# Mutating a minibinder against a shark cystatin-like protein

The surface covered by the binder on this cystatin-like protein from sharks (Selachii) included a hydrophobic helix near the amino terminus, a patch of loops and strands bordered by glutamates, and a helical turn bearing a tryptophan and an arginine. The 79-residue binder laid two helices across it.

Target sequence: MCTCRVLAVVLAAVCAQTCESPKPSMMGGVERVSVDHPEVLKAAQFAVAEYNKASNDMFASKIVRIVSAQQQAVAGMKYIFEVELGRTQCKQSEVHDLETCDFAATPQKTFCNFVVLSVPWRGQMSLTKTTCRPSNN

Starting binder sequence: SQEERDERELLEMERDFLKALRIWEKYRRRLRRTPPSSSDRRYLRNMVRAYRRIMAEMIEEYMRHAREMERRARRRRRQ

Backbone model:
Amino acid sequence: MCTCRVLAVVLAAVCAQTCESPKPSMMGGVERVSVDHPEVLKAAQFAVAEYNKASNDMFASKIVRIVSAQQQAVAGMKYIFEVELGRTQCKQSEVHDLETCDFAATPQKTFCNFVVLSVPWRGQMSLTKTTCRPSNN
Amino acid sequence: SQEERDERELLEMERDFLKALRIWEKYRRRLRRTPPSSSDRRYLRNMVRAYRRIMAEMIEEYMRHAREMERRARRRRRQ
Repeated sequence: MCTCRVLAVVLAAVCAQTCESPKPSMMGGVERVSVDHPEVLKAAQFAVAEYNKASNDMFASKIVRIVSAQQQAVAGMKYIFEVELGRTQCKQSEVHDLETCDFAATPQKTFCNFVVLSVPWRGQMSLTKTTCRPSNN
Repeated sequence: SQEERDERELLEMERDFLKALRIWEKYRRRLRRTPPSSSDRRYLRNMVRAYRRIMAEMIEEYMRHAREMERRARRRRRQ
């Protein structure tokens, strides 16, 4: 017996029609995406903010370039980034707007892979994977 | 209590579904207004598809939870 609760007219119709188990969903594919889309860029910037918070570096790093961006729908929107970060002149304790921070004269660069899970209907983002290695001096 | 937790979880699932539906509707409307030749159409189609999948998964979880609540209620009536 279907025991769907009805909160709204639209939801009631959907619940009644879905009392049977739906067919298995097609697995969400990994798609390349442009950072021109505000939602994608916001996720990349979130990852860098979290990287800086977890870093023992006195100075903040910011994006030199985004090498690739991919997304996948899995219990939210999963973003997979390859980015190059560069050390800035700003101390983390003093930075207010990372984008206004100039790169150091010879910035230490770091290549990072970030995975961000965004759950927009919950207003939540989390950095679920960080893998970084030095890229250049 | 367990009954209170169950009810709270159902209400949260319903709220989440309605929010996901609104997001799906926004992307669908954007897609309808986007010219066929625009570079944005592929992205918008993918977002519509993604939120349809998210909503389907939410419905499956809602139904699973509702069936568990019904089973517990039946057991209490038999005691």

Every structure described here, and every gain, loss or tie, was computed rather than measured. Each round mutated the best design so far, called the reference, and its mutations were carried forward only if the variant scored above that reference.

## Round 1: F17->R

With F17->R in its first helix, the binder scored about level with the reference, the starting design. The phenylalanine had rested against target L11, whereas the arginine formed a hydrogen bond to target Q17. The new polar contact may have offset the lost hydrophobic one.

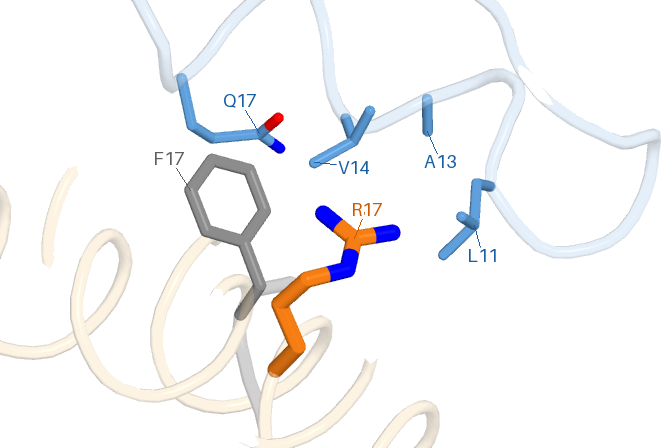
F17->R beside target L11, V14 and Q17, with the old side chain gray, the new one orange and target residues blue. Dashes in these pictures mark polar contacts in a single prediction; the text goes by what most predictions agree on, which may be fewer bonds.

## Round 2: Y62->D and R67->F

Together, Y62->D and R67->F left predicted stability essentially unchanged. In the second helix, the aspartate kept the tyrosine's contact with target C4 and added target L7, while position 67 had no lasting contact in either form. The binder shifted, bringing its F17 against target L7 and V10 and its L21 against V10, without evident benefit.

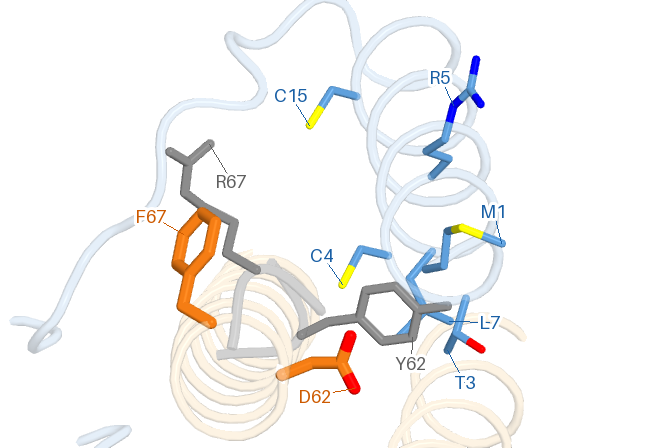
Y62->D and R67->F, with target residues including C4 and L7.

## Round 3: A56->G and M58->L

The pair A56->G and M58->L was predicted to destabilize the complex. Binder M58 had lain against target W121, while A56 had no steady partner. The variant could not be placed reliably. Glycine may have loosened the second helix, or branched leucine may have fitted the tryptophan poorly, but the effects were not separated.

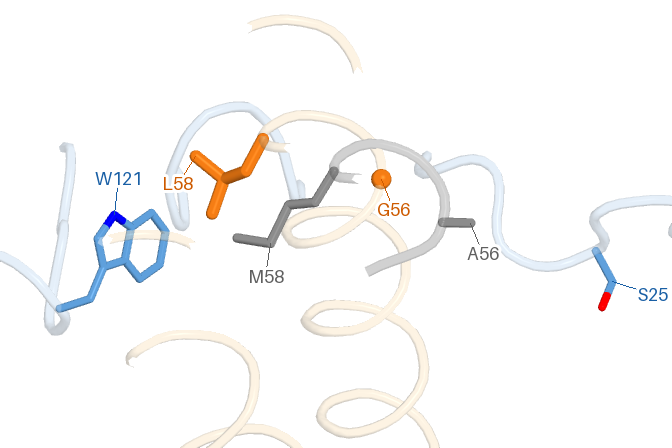
A56->G and M58->L, with target S25 and W121.

## Round 4: I23->N

The I23->N variant scored below the reference. From the first helix, the isoleucine had pressed against target W121, and with asparagine there, no trustworthy binding arrangement emerged. A polar amide was probably a poor substitute for hydrocarbon beside the indole ring.

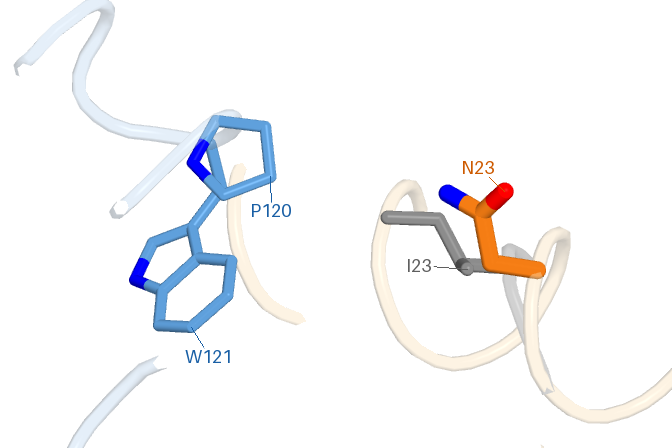
I23->N, with target P120 and W121.

## Round 5: E7->Q and N46->K

Combining E7->Q with N46->K made little predicted difference. Binder position 7 formed no regular contact before or after. In the second helix, N46 had hydrogen-bonded to target E31. Lysine still touched E31 but bonded to the backbone of target R32 instead, apparently an even exchange.

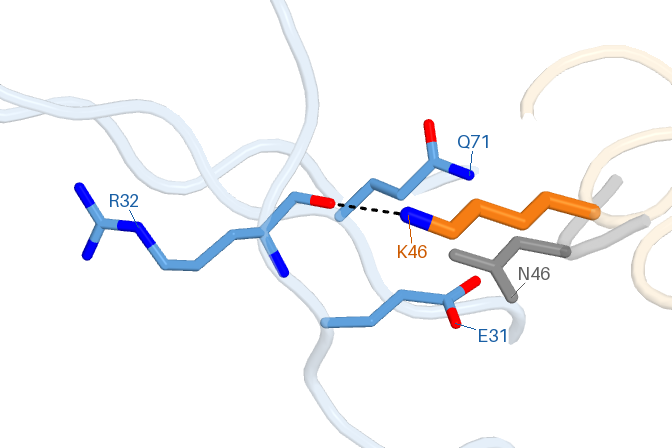
N46->K, with target E31, R32 and Q71.

## Round 6: I59->V

Shortening a second-helix side chain by I59->V produced a near tie with the reference. Isoleucine had met target V14, and valine met target L11, about a turn away on the same helix. Either branched hydrocarbon seemed adequate for this nonpolar surface.

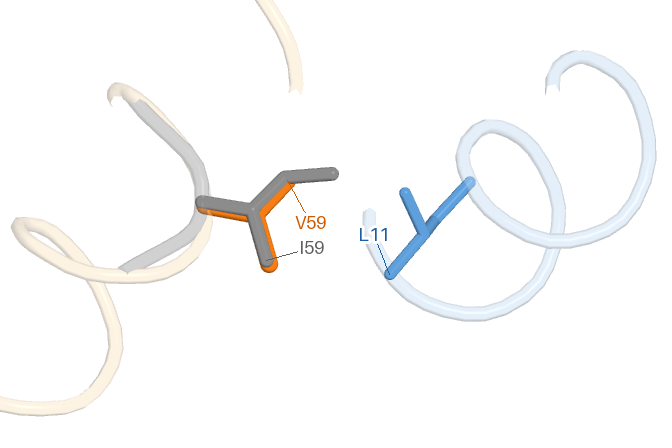
I59->V near target L11, with the old binder superimposed on the new pose.

## Round 7: L10->F and R67->V

The mutations L10->F and R67->V were predicted to be roughly neutral. Neither binder site, one in each helix, engaged the target consistently with its old or new side chain, which probably explained why changes in size and charge mattered so little.

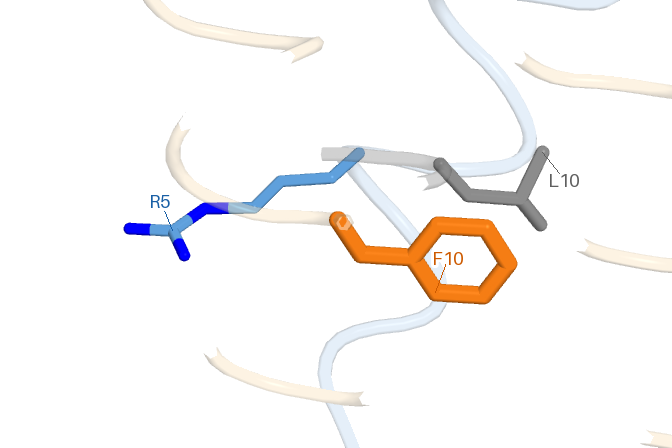
L10->F, with target R5.

## Round 8: Y51->A

Truncation by Y51->A was predicted to destabilize the complex. The tyrosine had reached from the second helix to target W121, and the alanine variant could not be positioned with confidence. A methyl group presumably could not replace the broad surface that the aromatic ring had offered the tryptophan.

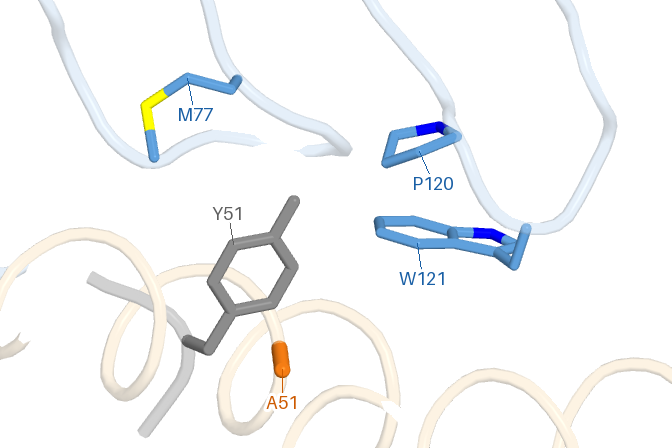
Y51->A, with target M77, P120 and W121.

## Round 9: Y43->F and N46->Q

The variant carrying Y43->F and N46->Q scored above the reference and replaced it. In the second helix, Y43 had touched target H37, whereas phenylalanine also reached target V33 and E39. Glutamine stayed against target E31 but, unlike asparagine, made its hydrogen bond to the backbone of target R32. The binder shifted, and its R53 left target G28.

Losing the hydroxyl may have let the ring settle more closely. Lysine had made the same backbone bond without benefit in round 5, which hinted at a role for F43, but neither mutation was tested alone.

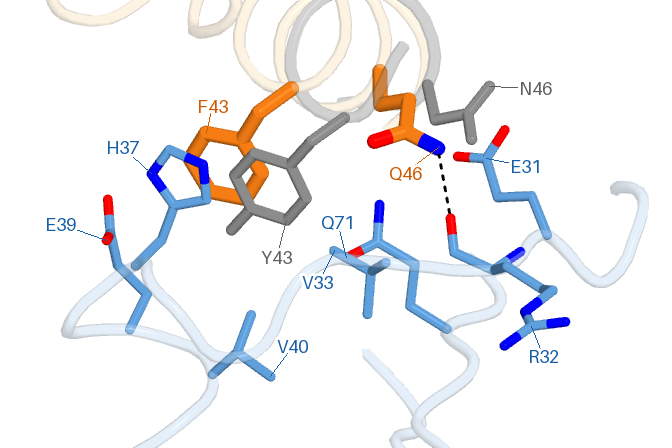
Y43->F and N46->Q, with target residues including E31, R32, V33, H37 and E39.

## Round 10: R52->E and E60->H

Adding R52->E and E60->H gave a design that scored on a par with the new reference. Binder R52 had only grazed target T18, and glutamate made fuller contact, while position 60 remained without a steady partner. Binder F17 also gained target V14, yet these extra contacts brought no clear advantage.

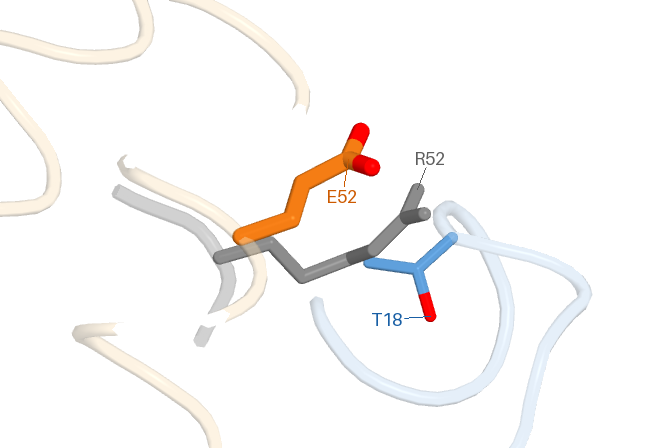
R52->E, with target T18.

## Round 11: L21->V

Predicted stability hardly moved with L21->V. Neither leucine nor valine at this first-helix position made a persistent contact with the target, so the shorter side chain probably had little to lose at the interface.

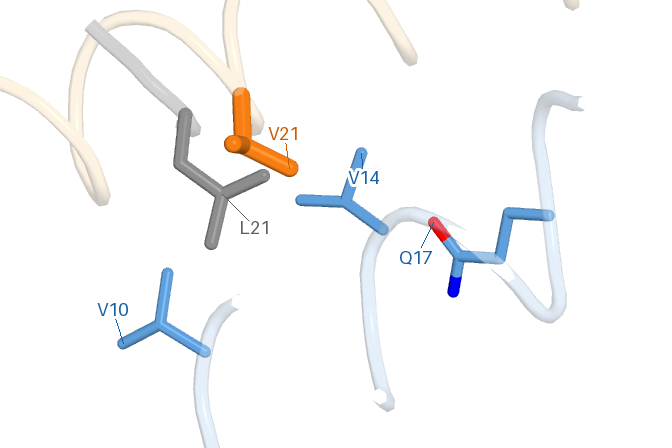
L21->V, with target V10, V14 and Q17.

## Round 12: D16->E and Y51->S

The combination of D16->E and Y51->S was predicted to destabilize the complex severely. Both original residues had touched target W121, and binder D16 had also formed a salt bridge with target R122. No dependable placement was found for the variant. Loss of the tyrosine ring was a plausible cause, given round 8, although the longer acid may also have disturbed the salt bridge.

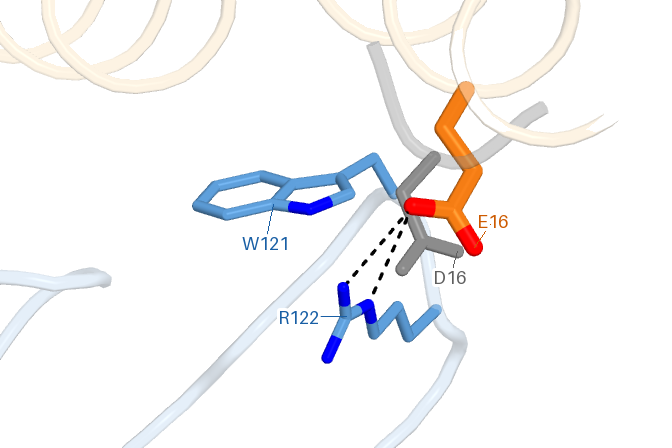
D16->E, with target W121 and R122.

## Round 13: R28->K

The R28->K variant scored about the same as the reference, although the binder moved on the target. This first-helix site kept its positive charge and had no stable target contact with either residue, so its contacts did not explain the movement.

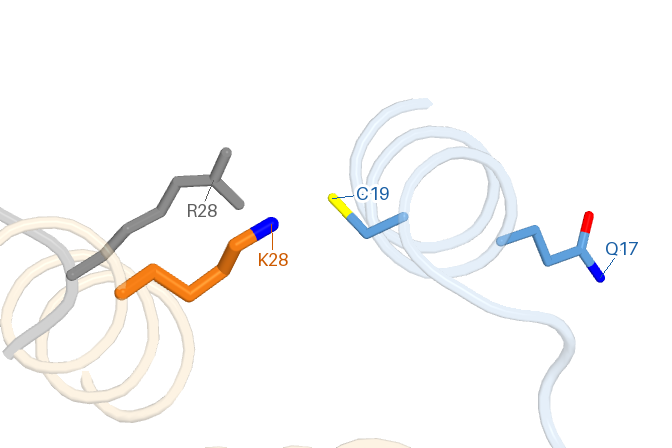
R28->K, with target Q17 and C19.

## Round 14: R30->E

The charge reversal R30->E had no appreciable effect on predicted stability. Arginine had formed a salt bridge from the first helix to target E39, and glutamate found no lasting partner. The bridge apparently contributed little, as is common when water competes for charged groups.

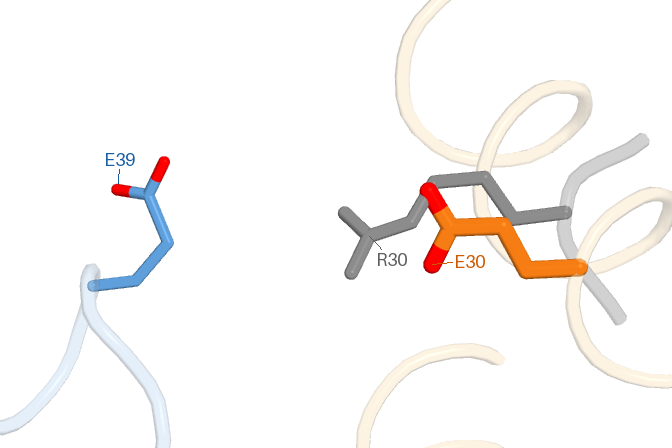
R30->E, with target E39.

## Round 15: R28->M and R53->Q

With R28->M and R53->Q, the design scored level with the reference. Binder position 28 still lacked a regular contact, and glutamine at 53 leaned on target A73 as arginine had. That contact seemed not to need a positive charge.

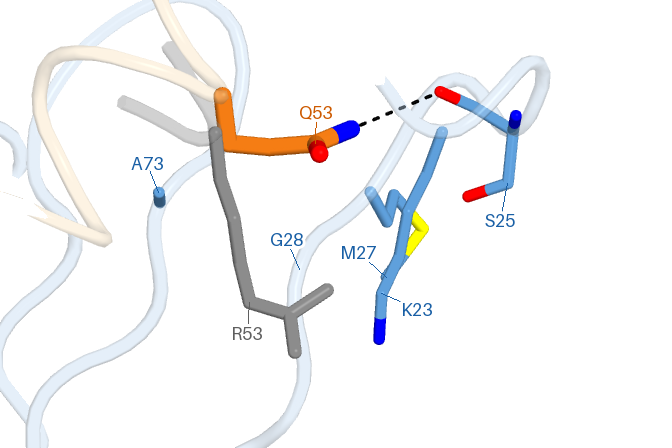
R53->Q, with target residues including S25, M27, G28 and A73.

## Round 16: Y51->M

The mutation Y51->M scored below the reference. Methionine preserved the contact with target W121, and binder R53 regained target G28, so the loss was not simply a matter of missing partners. Taken with the alanine and serine variants, the result suggested that this site needed tyrosine's flat, rigid ring or its hydroxyl, beyond mere hydrophobicity.

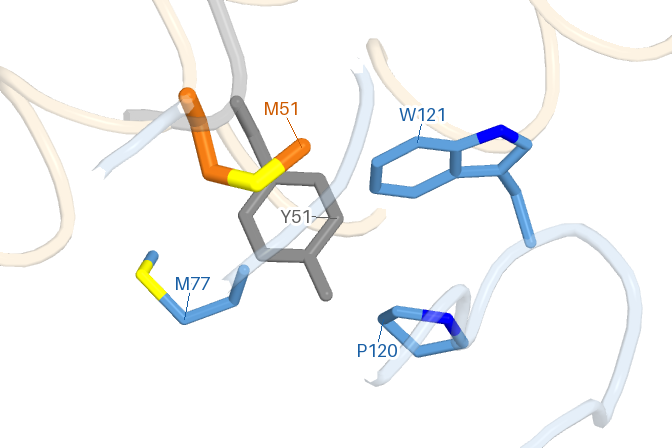
Y51->M, with target M77, P120 and W121.

## Round 17: E57->R

The charge reversal E57->R was predicted to stabilize the complex greatly, and the variant became the reference. Glutamate at this second-helix position had made no sustained target contact. Arginine hydrogen-bonded to the backbone of target M26 and lay against target V74, while binder F43 gained target V40.

Arginine probably suited the site because its long aliphatic stem could cover a nonpolar side chain while its tip donated a hydrogen bond, engaging separate target loops at once.

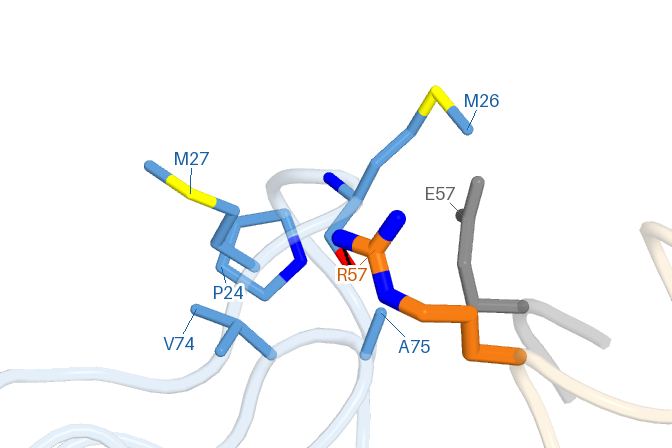
E57->R, with target residues including M26, M27 and V74.

## Round 18: R52->S and M58->V

Pairing R52->S with M58->V gave a design that scored far below the new reference. Binder R52 had contacted target T18 and E20, whereas serine met target P22. Valine lost the contact that methionine had made with target W121. Its shorter reach was a likely cause, and position 58 had also changed in the unfavorable round 3, but neither round isolated it.

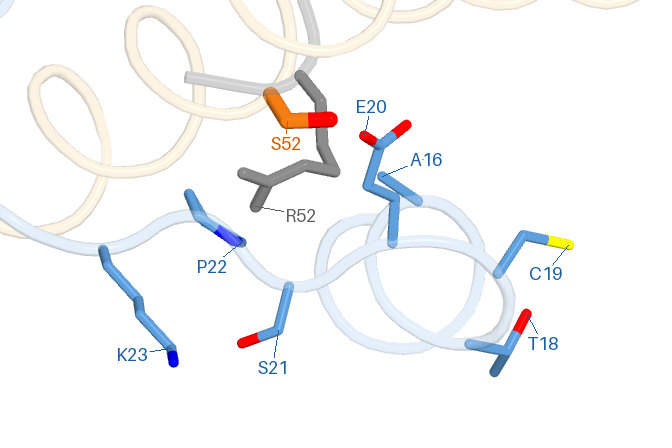
R52->S, with target residues including T18, E20 and P22.

## Round 19: M47->W and A56->E

Introduced together, M47->W and A56->E were predicted to destabilize the complex strongly. Binder M47 had nestled against target M77, but tryptophan met target E39 instead, and binder Y27, R30 and F43 all lost contacts with E39. The bulky ring may have crowded them out. Position 56 had no steady contact either way, though an effect of its new charge could not be excluded.

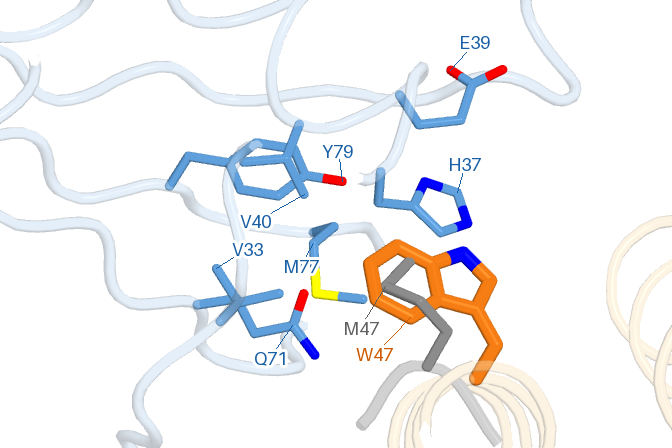
M47->W, with target residues including E39, V40, M77 and Y79.

## The final design

The best design came from round 17. It carried Y43->F, N46->Q and E57->R, scored far above the starting binder, and had a confidently predicted interface.

Final binder sequence: SQEERDERELLEMERDFLKALRIWEKYRRRLRRTPPSSSDRRFLRQMVRAYRRIMARMIEEYMRHAREMERRARRRRRQ

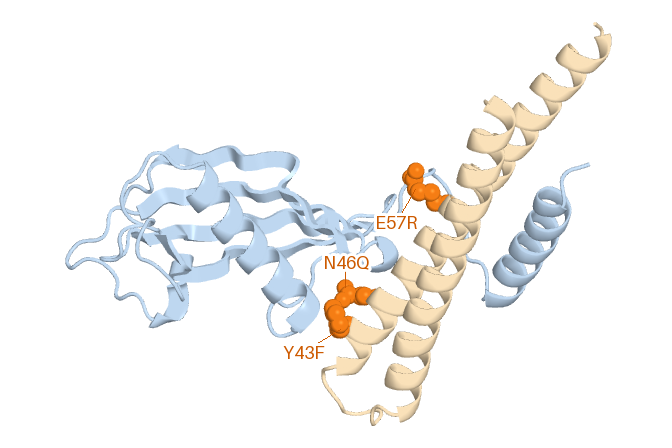
The final complex, with the target pale blue, the binder pale orange and the side chains that differ from the start as orange spheres.

## What this target wanted from a binder

The predictions favored a close-fitting hydrophobic cluster around target W121. The clearest evidence was for a nonpolar side chain at binder position 23 and tyrosine at 51. Binder K19, I54 and M58 completed the cluster, along with D16, which also paired with target R122. Support for methionine at 58 and aspartate at 16 came only from double mutants, and K19 and I54 were never varied.

Beyond that cluster, the predictions favored arginine at binder position 57, reaching the backbone of target M26 and touching target V74. They also favored phenylalanine at 43 together with glutamine at 46, along the target stretch from E31 to V40. Binder positions 17, 21, 28, 30 and 59 tolerated the substitutions tried.

The changes to avoid, by these predictions, were a polar residue such as asparagine at binder position 23 and a small or flexible replacement for Y51. Less certainly, because each came with another mutation, the same held for a branched residue at 58, glycine or glutamate at 56, and a bulky ring in place of M47.